Fitting a two-helix minibinder to a bacterial rhodanese

How can a small protein cover an oily patch that has charged residues all around it? That was the problem posed by this site on a rhodanese from an unclassified Erwinia. Val59, Phe61, Leu65 and Ala73 offered nonpolar surface, while Asp37, Glu47, Glu69, Asp75, Arg64 and Lys78 carried charges that are costly to bury without a partner. Every structure and outcome here was computed, and none comes from a binding measurement.

Target sequence: MAFPPAEPQQSAQRLAEKLAHYADAWDLATDLAQGVDAIVVIDTRSEQHYQHGHIPGAVSFPHRLMTAESLAALDRSKVYITYCDGIGCNGSTKGAWKLASAGLRVKELIGGLDFWQRDQHPLAAGTEPGSWPQQSSQPECGC

Starting binder, 69 residues: GDEEEEEEEIRYLIRFAKALLQRLARQAKKAKKGKTKKGRYKYRRLKHYLYYLERFIERLEERRARRRQ

Predicted complex (target, then binder):
């Protein structure tokens, strides 16, 4: 083995941090289908990408528009989940960083919209957030 | 230029604020129905954000109107 694993306690700490900072698509889709009001999904891409397709209910909020004034509109009791297109896009990380710096609780969606679409979760389109399908048949977990 | 970017940003922020307002309205109705101590506290907090969003939209609309002149 070219690179031995870290000690178990060290690994547990690091992986707990990963769980604290990231959400996966299946967990998020499950929460959204249940109507969890405590979660706000933030699409950090351009409005053009948002209009083309976005997570149902996601709020369009590019990271460059995150200022003290705009961030004050966000309810501090919520958990914000940012996303971008995928691993090649750091807009989610930049947005999450600004949200956290303002004292908001935030996680990033692992794999962004790419993995969301790969797993065939619902999409909305246009300028409006849309809503989760009221009685959608959820896909089987592929894990 | 700068004026076109600012007008685009104001439009984005108005859409952002309106999206939050719609979400807030649904949550406020739910919190009011609950009639628990936590529900009443949540409802009062949501009213704070409702007021802020309404004033924020007003300021953004005024900024947009000035730039279109």
């Amino acid at each position: 083995m070219a690179f031995p694993p870290a000690e178990p306690q060290q690994s547990a700490q690091r992986l707990a941090e990963k769980l604290a900072h990231y959400a996966d698509a299946w967990d998020l889709a499950t929460d959204l289908a249940q109507g969890v009001d405590a979660i706000v999904v933030i699409d950090t891409r351009s409005e053009q990408h948002y209009q083309h397709g976005h997570i149902p209910g996601a709020v369009s909020f590019p990271h460059r528009l995150m200022t003290a004034e705009s961030l004050a509109a966000l309810d501090r009791s919520k958990v914000y989940i940012t996303y971008c297109d995928g691993i090649g896009c750091n807009g989610s990380t930049k947005g999450a960083w600004k949200l956290a710096s303002a004292g908001l609780r935030v996680k990033e969606l692992i794999g962004g919209l790419d993995f969301w679409q790969r797993d065939q979760h619902p999409l909305a389109a246009g300028t409006e957030p849309g809503s989760w399908p009221q009685q959608s048949s959820q896909p089987e977990c592929g894990c | 230029g700068d004026e076109e970017e600012e007008e685009e940003e104001i439009r984005y922020l108005i859409r952002f604020a309106k999206a939050l307002l719609q979400r807030l309205a649904r949550q406020a109705k739910k919190a009011k129905k609950g009639k628990t101590k936590k529900g009443r506290y949540k409802y009062r907090r949501l009213k704070h954000y409702l007021y802020y969003l309404e004033r924020f939209i007003e300021r953004l609309e005024e900024r947009r109107a000035r730039r279109r002149q």

A script made each mutant from the best design so far, the incumbent, against which it was then judged. Substitutions were always in the binder.

The first mutant had arginine in place of Glu9 on helix 1 and glutamate in place of Arg63 on helix 2. Predicted affinity fell sharply, and no reliable binding pose emerged. Glu9 had rested on the target's Leu65, and Arg63 had formed a salt bridge with its Glu69. Both reversals may have set like charges together, near the target's Arg64 and Glu69 respectively.

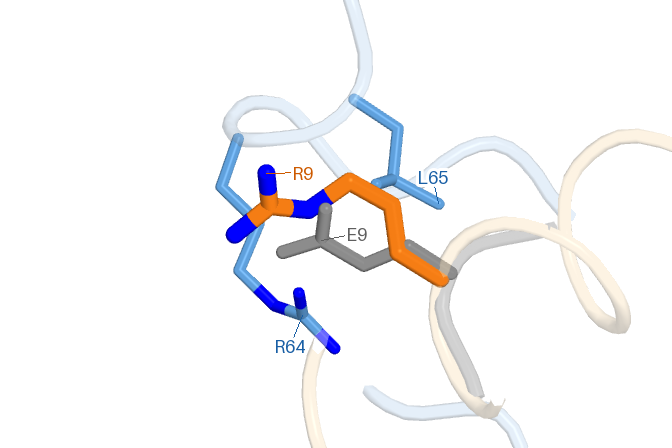
Arginine in place of Glu9, overlaid on the earlier pose near Arg64 and Leu65, with the old side chain gray, the new one orange and target residues blue. Dashes in these pictures mark polar contacts in a single prediction; a bond that most other predictions lack is treated as absent in the text.

Next, helix 1 received alanine in place of Arg15, proline in place of Arg23 and lysine in place of Gln27. The predicted effect was strongly negative, leaving the pose uncertain. Arg15 had paired with the target's Glu47, Arg23 had hydrogen-bonded to the backbone of its Asp37 and Ile39, and Gln27 to its Lys78. Alanine and proline cannot replace those arginine bonds, and proline also tends to kink a helix.

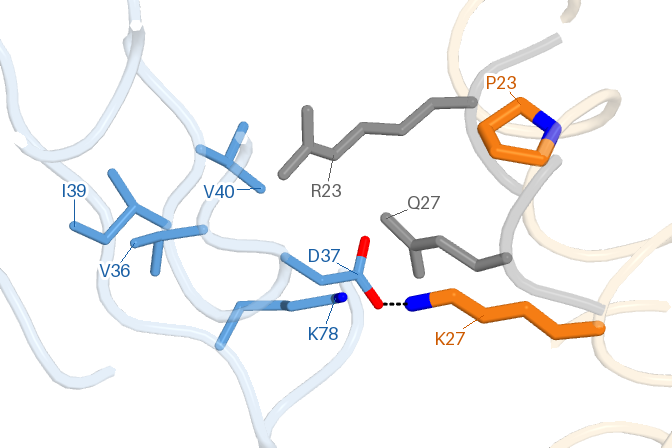
Proline at 23 and lysine at 27, with target Asp37, Ile39 and Lys78.

With leucine in place of Ala19, tyrosine in place of Leu20 and histidine in place of Tyr52, the modelled interaction got weaker. On helix 1, Leu19 only grazed the target's Pro129, where alanine had nestled. Tyr20 gained hydrogen bonds to the target's Tyr80 and Asp75 backbone but left Val59 and Ala73. On helix 2, His52 lost tyrosine's hold on Glu69, Ala72 and Ala73. The new bonds apparently did not repay the lost packing.

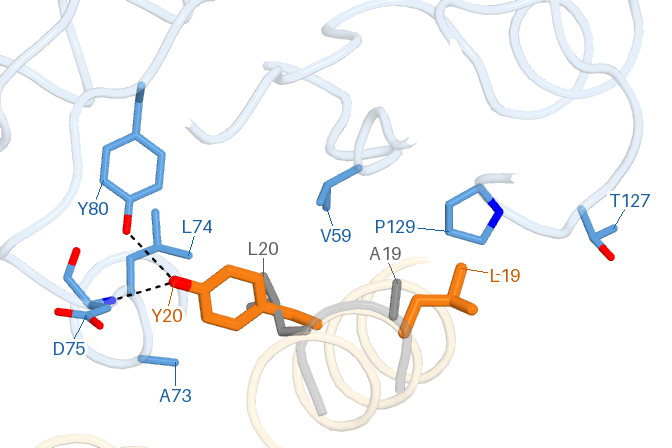
Tyrosine at 20 and leucine at 19, with target Val59, Asp75, Tyr80 and Pro129.

Tyrosine in place of Ala19, glutamate in place of Gln22 and lysine in place of Phe56 were together predicted to destabilize the complex severely. No dependable pose remained. Gln22 had hardly reached the target, but Phe56 on helix 2 had lain against its Glu69 and Ser70. Losing that ring or crowding the target's Pro129 could have been responsible.

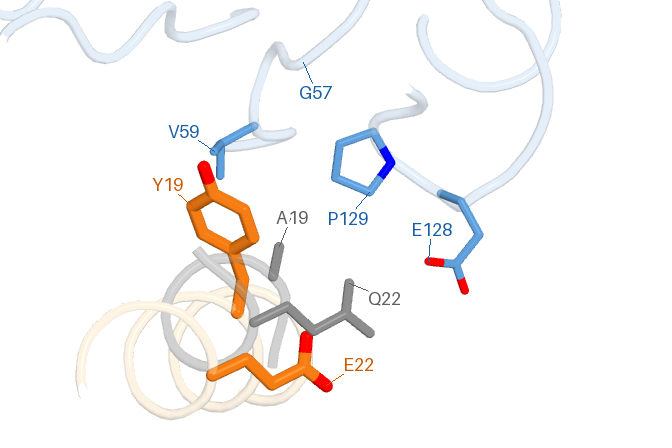
Tyrosine at 19 and glutamate at 22, with target Val59, Glu128 and Pro129.

A mutant with leucine in place of Phe16 and aspartate in place of Phe56 suffered a steep fall in predicted affinity and could not be placed with confidence. Phe16 on helix 1 had covered the target's Val59, Phe61 and Leu74. Leucine kept that position nonpolar, whereas aspartate probably brought an unwelcome negative charge beside the target's Glu69.

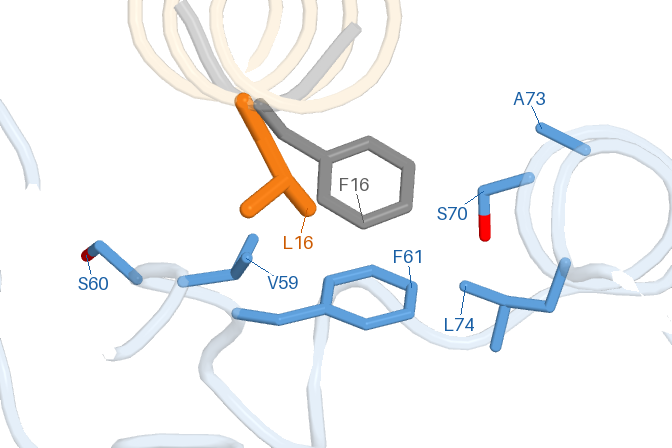
Leucine at 16, overlaid on the earlier pose, with target Val59, Phe61 and Leu74.

Then came methionine in place of Phe16, glutamate in place of Gln27 and lysine in place of Tyr52. This combination was predicted to stabilize the complex and became the incumbent. Glu27 turned a hydrogen bond with the target's Lys78 into a salt bridge, despite lying near its Asp37. Met16 kept only the Phe61 contact, Lys52 hydrogen-bonded to the target's Ala72 backbone, and the binder's Phe56 now reached Ala73. The salt bridge was a plausible contributor, but no substitution was tested alone.

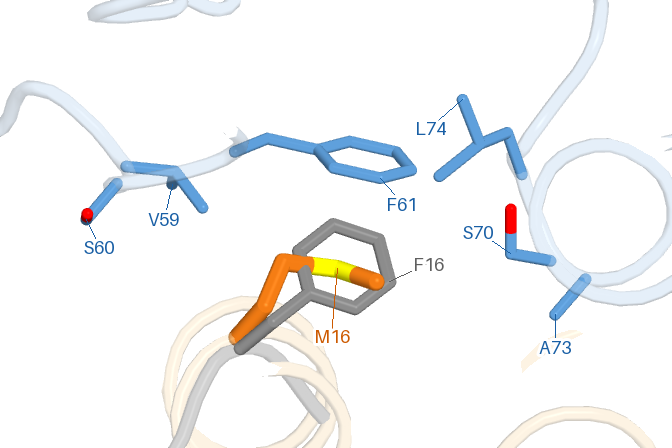
Methionine at 16, with target Val59, Phe61 and Leu74.

The modelled interaction got much weaker with lysine in place of Arg15, leucine in place of Tyr49 and isoleucine in place of Leu53. On helix 2, Tyr49 had lain along the target's Leu74, Asp75 and Arg76, and Leu53 against its Ala73. Lysine keeps arginine's charge but offers fewer hydrogen bonds, and isoleucine suits helices less well than leucine. With no credible pose, the cause stayed unresolved.

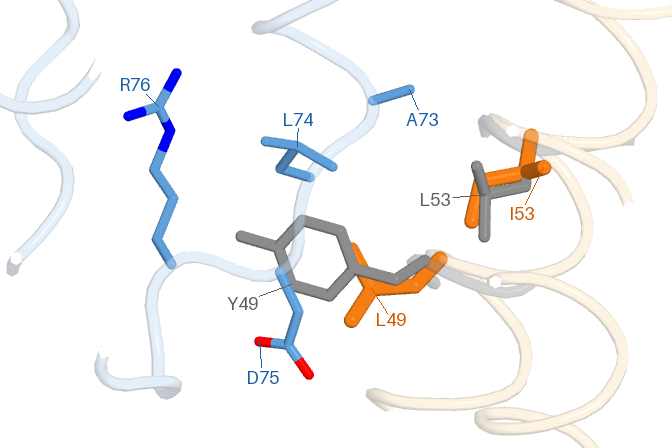
Leucine at 49 and isoleucine at 53, with target Ala73 through Arg76.

Aspartate in place of Glu9 and leucine in place of Glu27, both on helix 1, had a negative predicted effect. Asp9 gained a salt bridge with the target's Arg64. Leu27 still touched the target's Asp37 but could not pair with Lys78, suggesting that this charged corner preferred a polar partner.

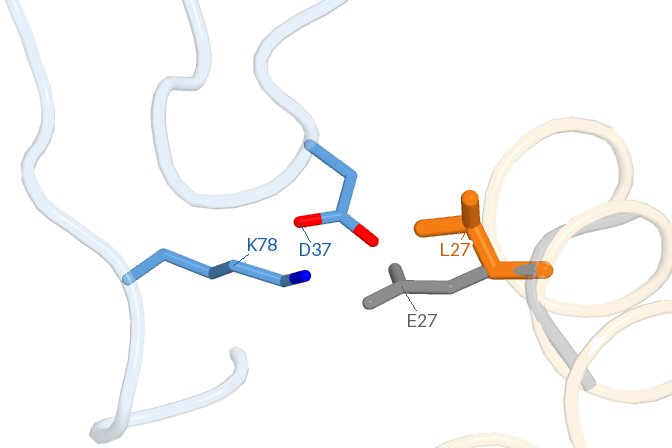
Leucine at 27, with target Asp37 and Lys78.

Another mutant carried glycine in place of Ala19, lysine in place of Leu20 and arginine in place of Tyr49. Predicted affinity dropped a long way, and the pose became doubtful. Glycine removed the methyl group that had met the target's Pro129 and may have loosened the helix. Lysine put a charge where leucine had covered the target's Val59, and Arg49 gave up the ring beside its Leu74.

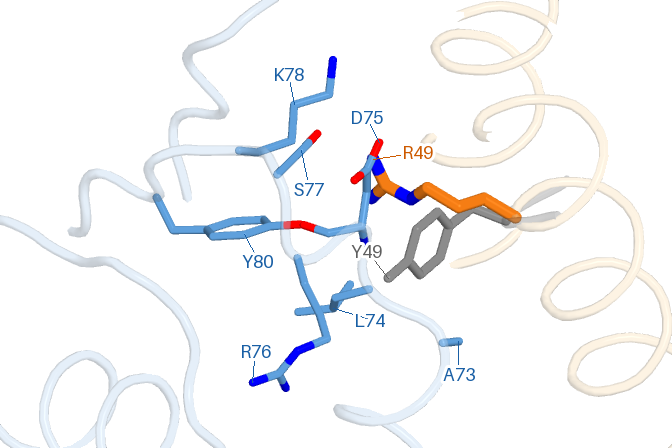
Arginine at 49, overlaid on the earlier pose, with target Leu74, Asp75 and Arg76.

Arginine in place of Tyr12 and threonine in place of Arg23 were predicted to destabilize the complex. Arg12 preserved tyrosine's packing on the target's Glu47 and Leu65, and formed a salt bridge with Glu47 and a hydrogen bond with Ser60. Further along helix 1, the short Thr23 lost the backbone bonds to Asp37 and Ile39 and the contact with Val40, which seemed the likelier cost.

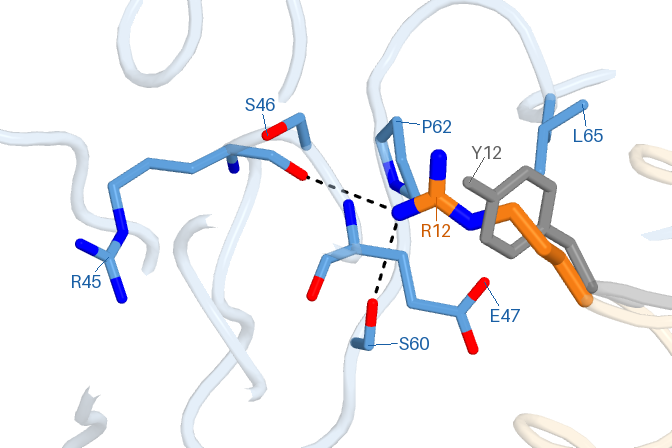
Arginine at 12, with target Glu47, Ser60 and Leu65.

Proline in place of Arg11 and methionine in place of Leu13 left predicted affinity essentially unchanged, so the incumbent stayed. Position 11 on helix 1 had no lasting contact with the target either way. Met13 lay on the target's Leu65 as leucine had, one nonpolar chain standing in for another.

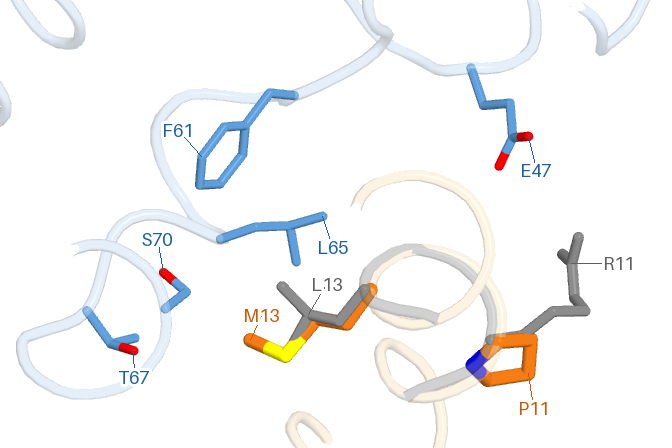
Methionine at 13 and proline at 11, with target Glu47, Phe61 and Leu65.

For phenylalanine in place of Leu13, tyrosine in place of Arg15 and asparagine in place of Arg63, the predicted effect was heavily negative. No trustworthy pose was found. The arginines had supplied salt bridges to the target's Glu47 and Glu69, which neutral side chains cannot make, and a rigid ring may also have fitted poorly against its Leu65.

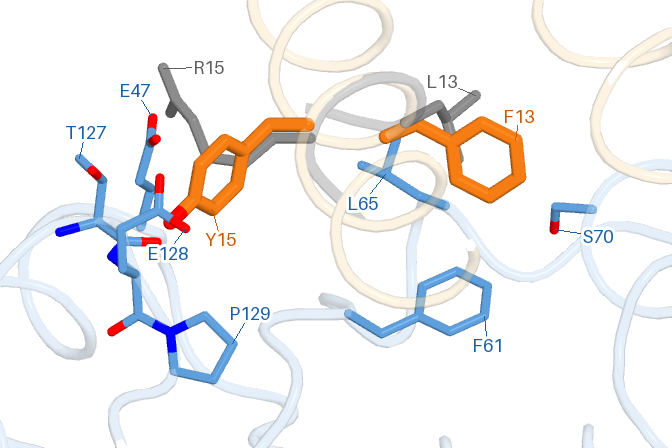
Tyrosine at 15 and phenylalanine at 13, overlaid on the earlier pose, with target Glu47 and Leu65.

Aspartate in place of Glu9 returned, now with glutamate in place of Tyr49. The modelled interaction got stronger, making this the incumbent. Asp9 again paired with the target's Arg64, and the binder's Lys52 picked up contact with Ala73. Glu49 lost tyrosine's contacts with the target's Leu74 and Arg76 and sat against the like-charged Asp75, so its contacts did not explain the gain. Asp9 may have helped, its benefit masked earlier by Leu27.

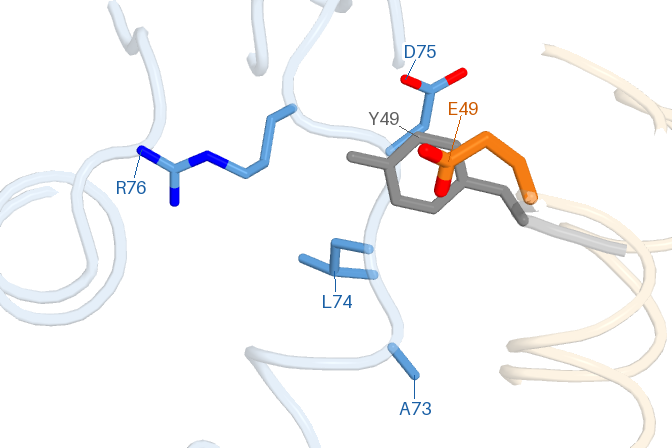
Glutamate at 49, with target Leu74, Asp75 and Arg76.

Predicted affinity fell when helix 2 took proline in place of Arg45 and valine in place of Arg63. Neither new residue kept hold of the target. Arg45 had made a salt bridge with the target's Asp75 and a hydrogen bond with Ser77, and Arg63 had paired with Glu69. Two acidic groups thus each lost a partner.

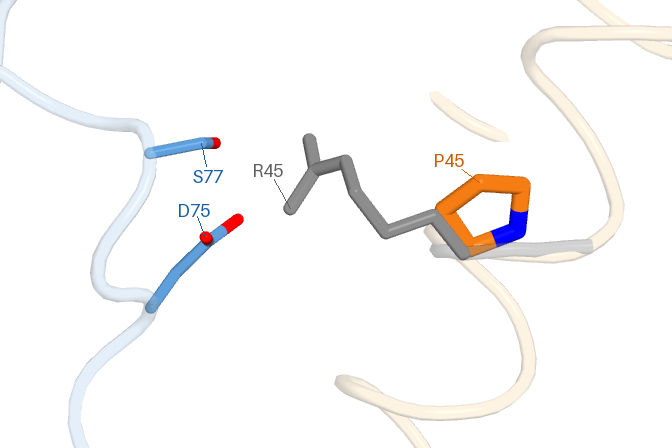
Proline at 45, with target Asp75 and Ser77.

Glutamate in place of Lys42 and methionine in place of Leu53, also on helix 2, had a neutral predicted effect and were not kept. Neither residue at 42 engaged the target consistently, and methionine covered the target's Ala73 much as leucine had.

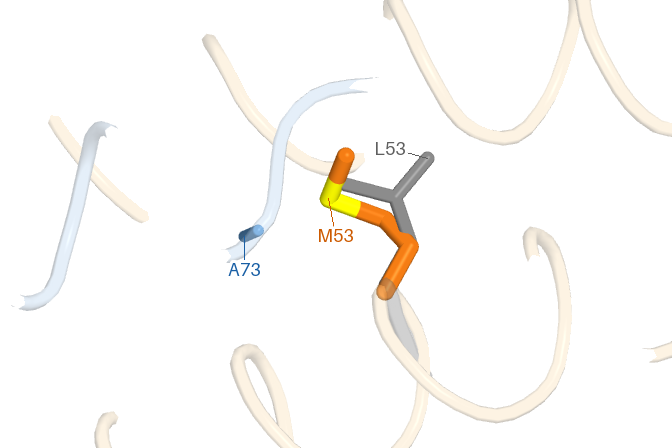
Methionine at 53, with target Ala73.

Serine in place of Asp9, glutamate in place of Met16 and glutamine in place of Phe56 were predicted to destabilize the complex greatly, with no convincing pose. Serine could not form the salt bridge with the target's Arg64. The other two put polar groups where nonpolar ones had met its Phe61 and Ala73, probably at a cost in shedding water.

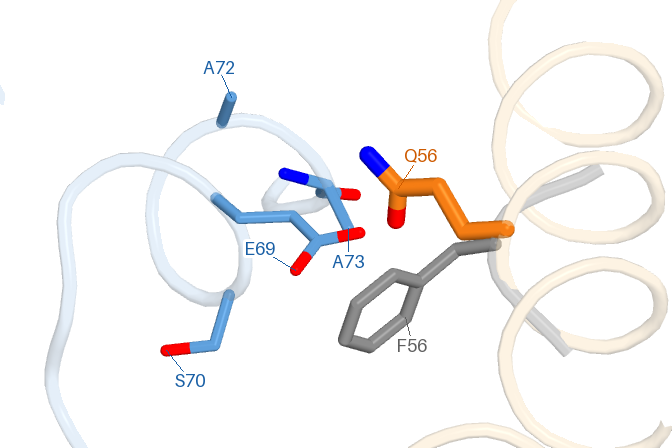
Glutamine at 56, overlaid on the earlier pose, with target Glu69, Ser70 and Ala73.

With arginine in place of Tyr51, tyrosine in place of Phe56 and arginine in place of Glu58, the modelled interaction held level and the incumbent remained. Positions 51 and 58 on helix 2 stayed clear of the target. Tyr56 kept phenylalanine's contacts with the target's Glu69, Ser70 and Ala73, consistent with the ring being what mattered.

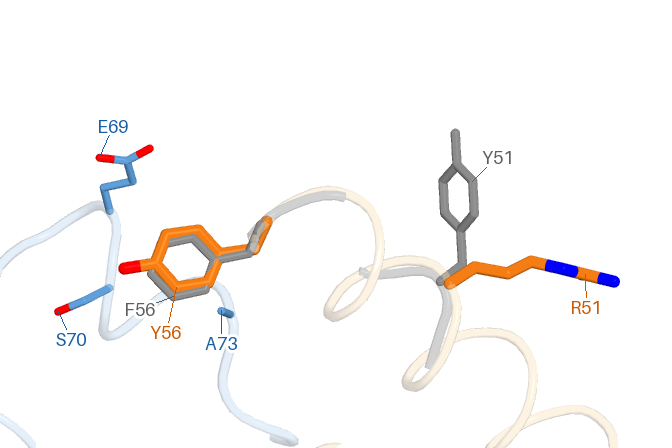
Tyrosine at 56 and arginine at 51, with target Glu69, Ser70 and Ala73.

The best design overall carried Asp9, Met16, Glu27, Glu49 and Lys52. Its interface was modelled with confidence, and its predicted affinity was far above that of the start.

Final sequence: GDEEEEEEDIRYLIRMAKALLQRLAREAKKAKKGKTKKGRYKYRRLKHELYKLERFIERLEERRARRRQ

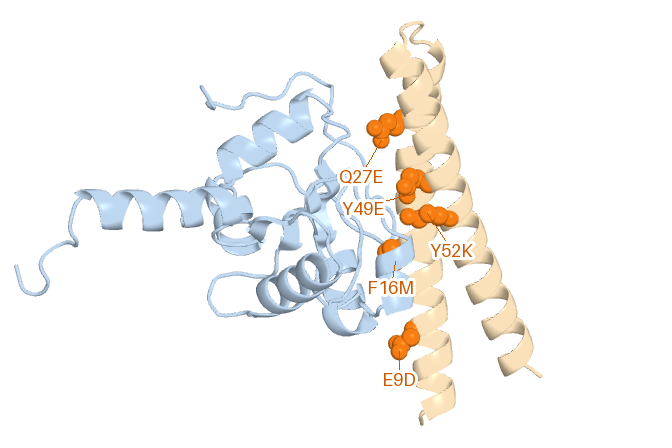
The final complex, with the target pale blue, the binder pale orange and the side chains that differ from the start as orange spheres.

Because substitutions came in groups, the lessons for single positions are inferences. At the centre, the predictions favored nonpolar binder residues: leucine or methionine at 13 and 53 for the target's Leu65 and Ala73, methionine at 16 for Phe61, and alanine at 19 and leucine at 20 for Val59. Position 56 suited phenylalanine or tyrosine.

Around that centre, the predictions favored binder arginines at 15 for the target's Glu47, at 23 for the Asp37 and Ile39 backbone, at 45 for Asp75 and at 63 for Glu69. They also favored acids at 9 and 27, facing Arg64 and Lys78. The binder's Lys30 and Arg59 made further salt bridges but were never varied. The changes to avoid, by these predictions, were removing those arginines, reversing paired charges, enlarging Ala19, putting a charge at 16 or 20, and losing the ring at 56.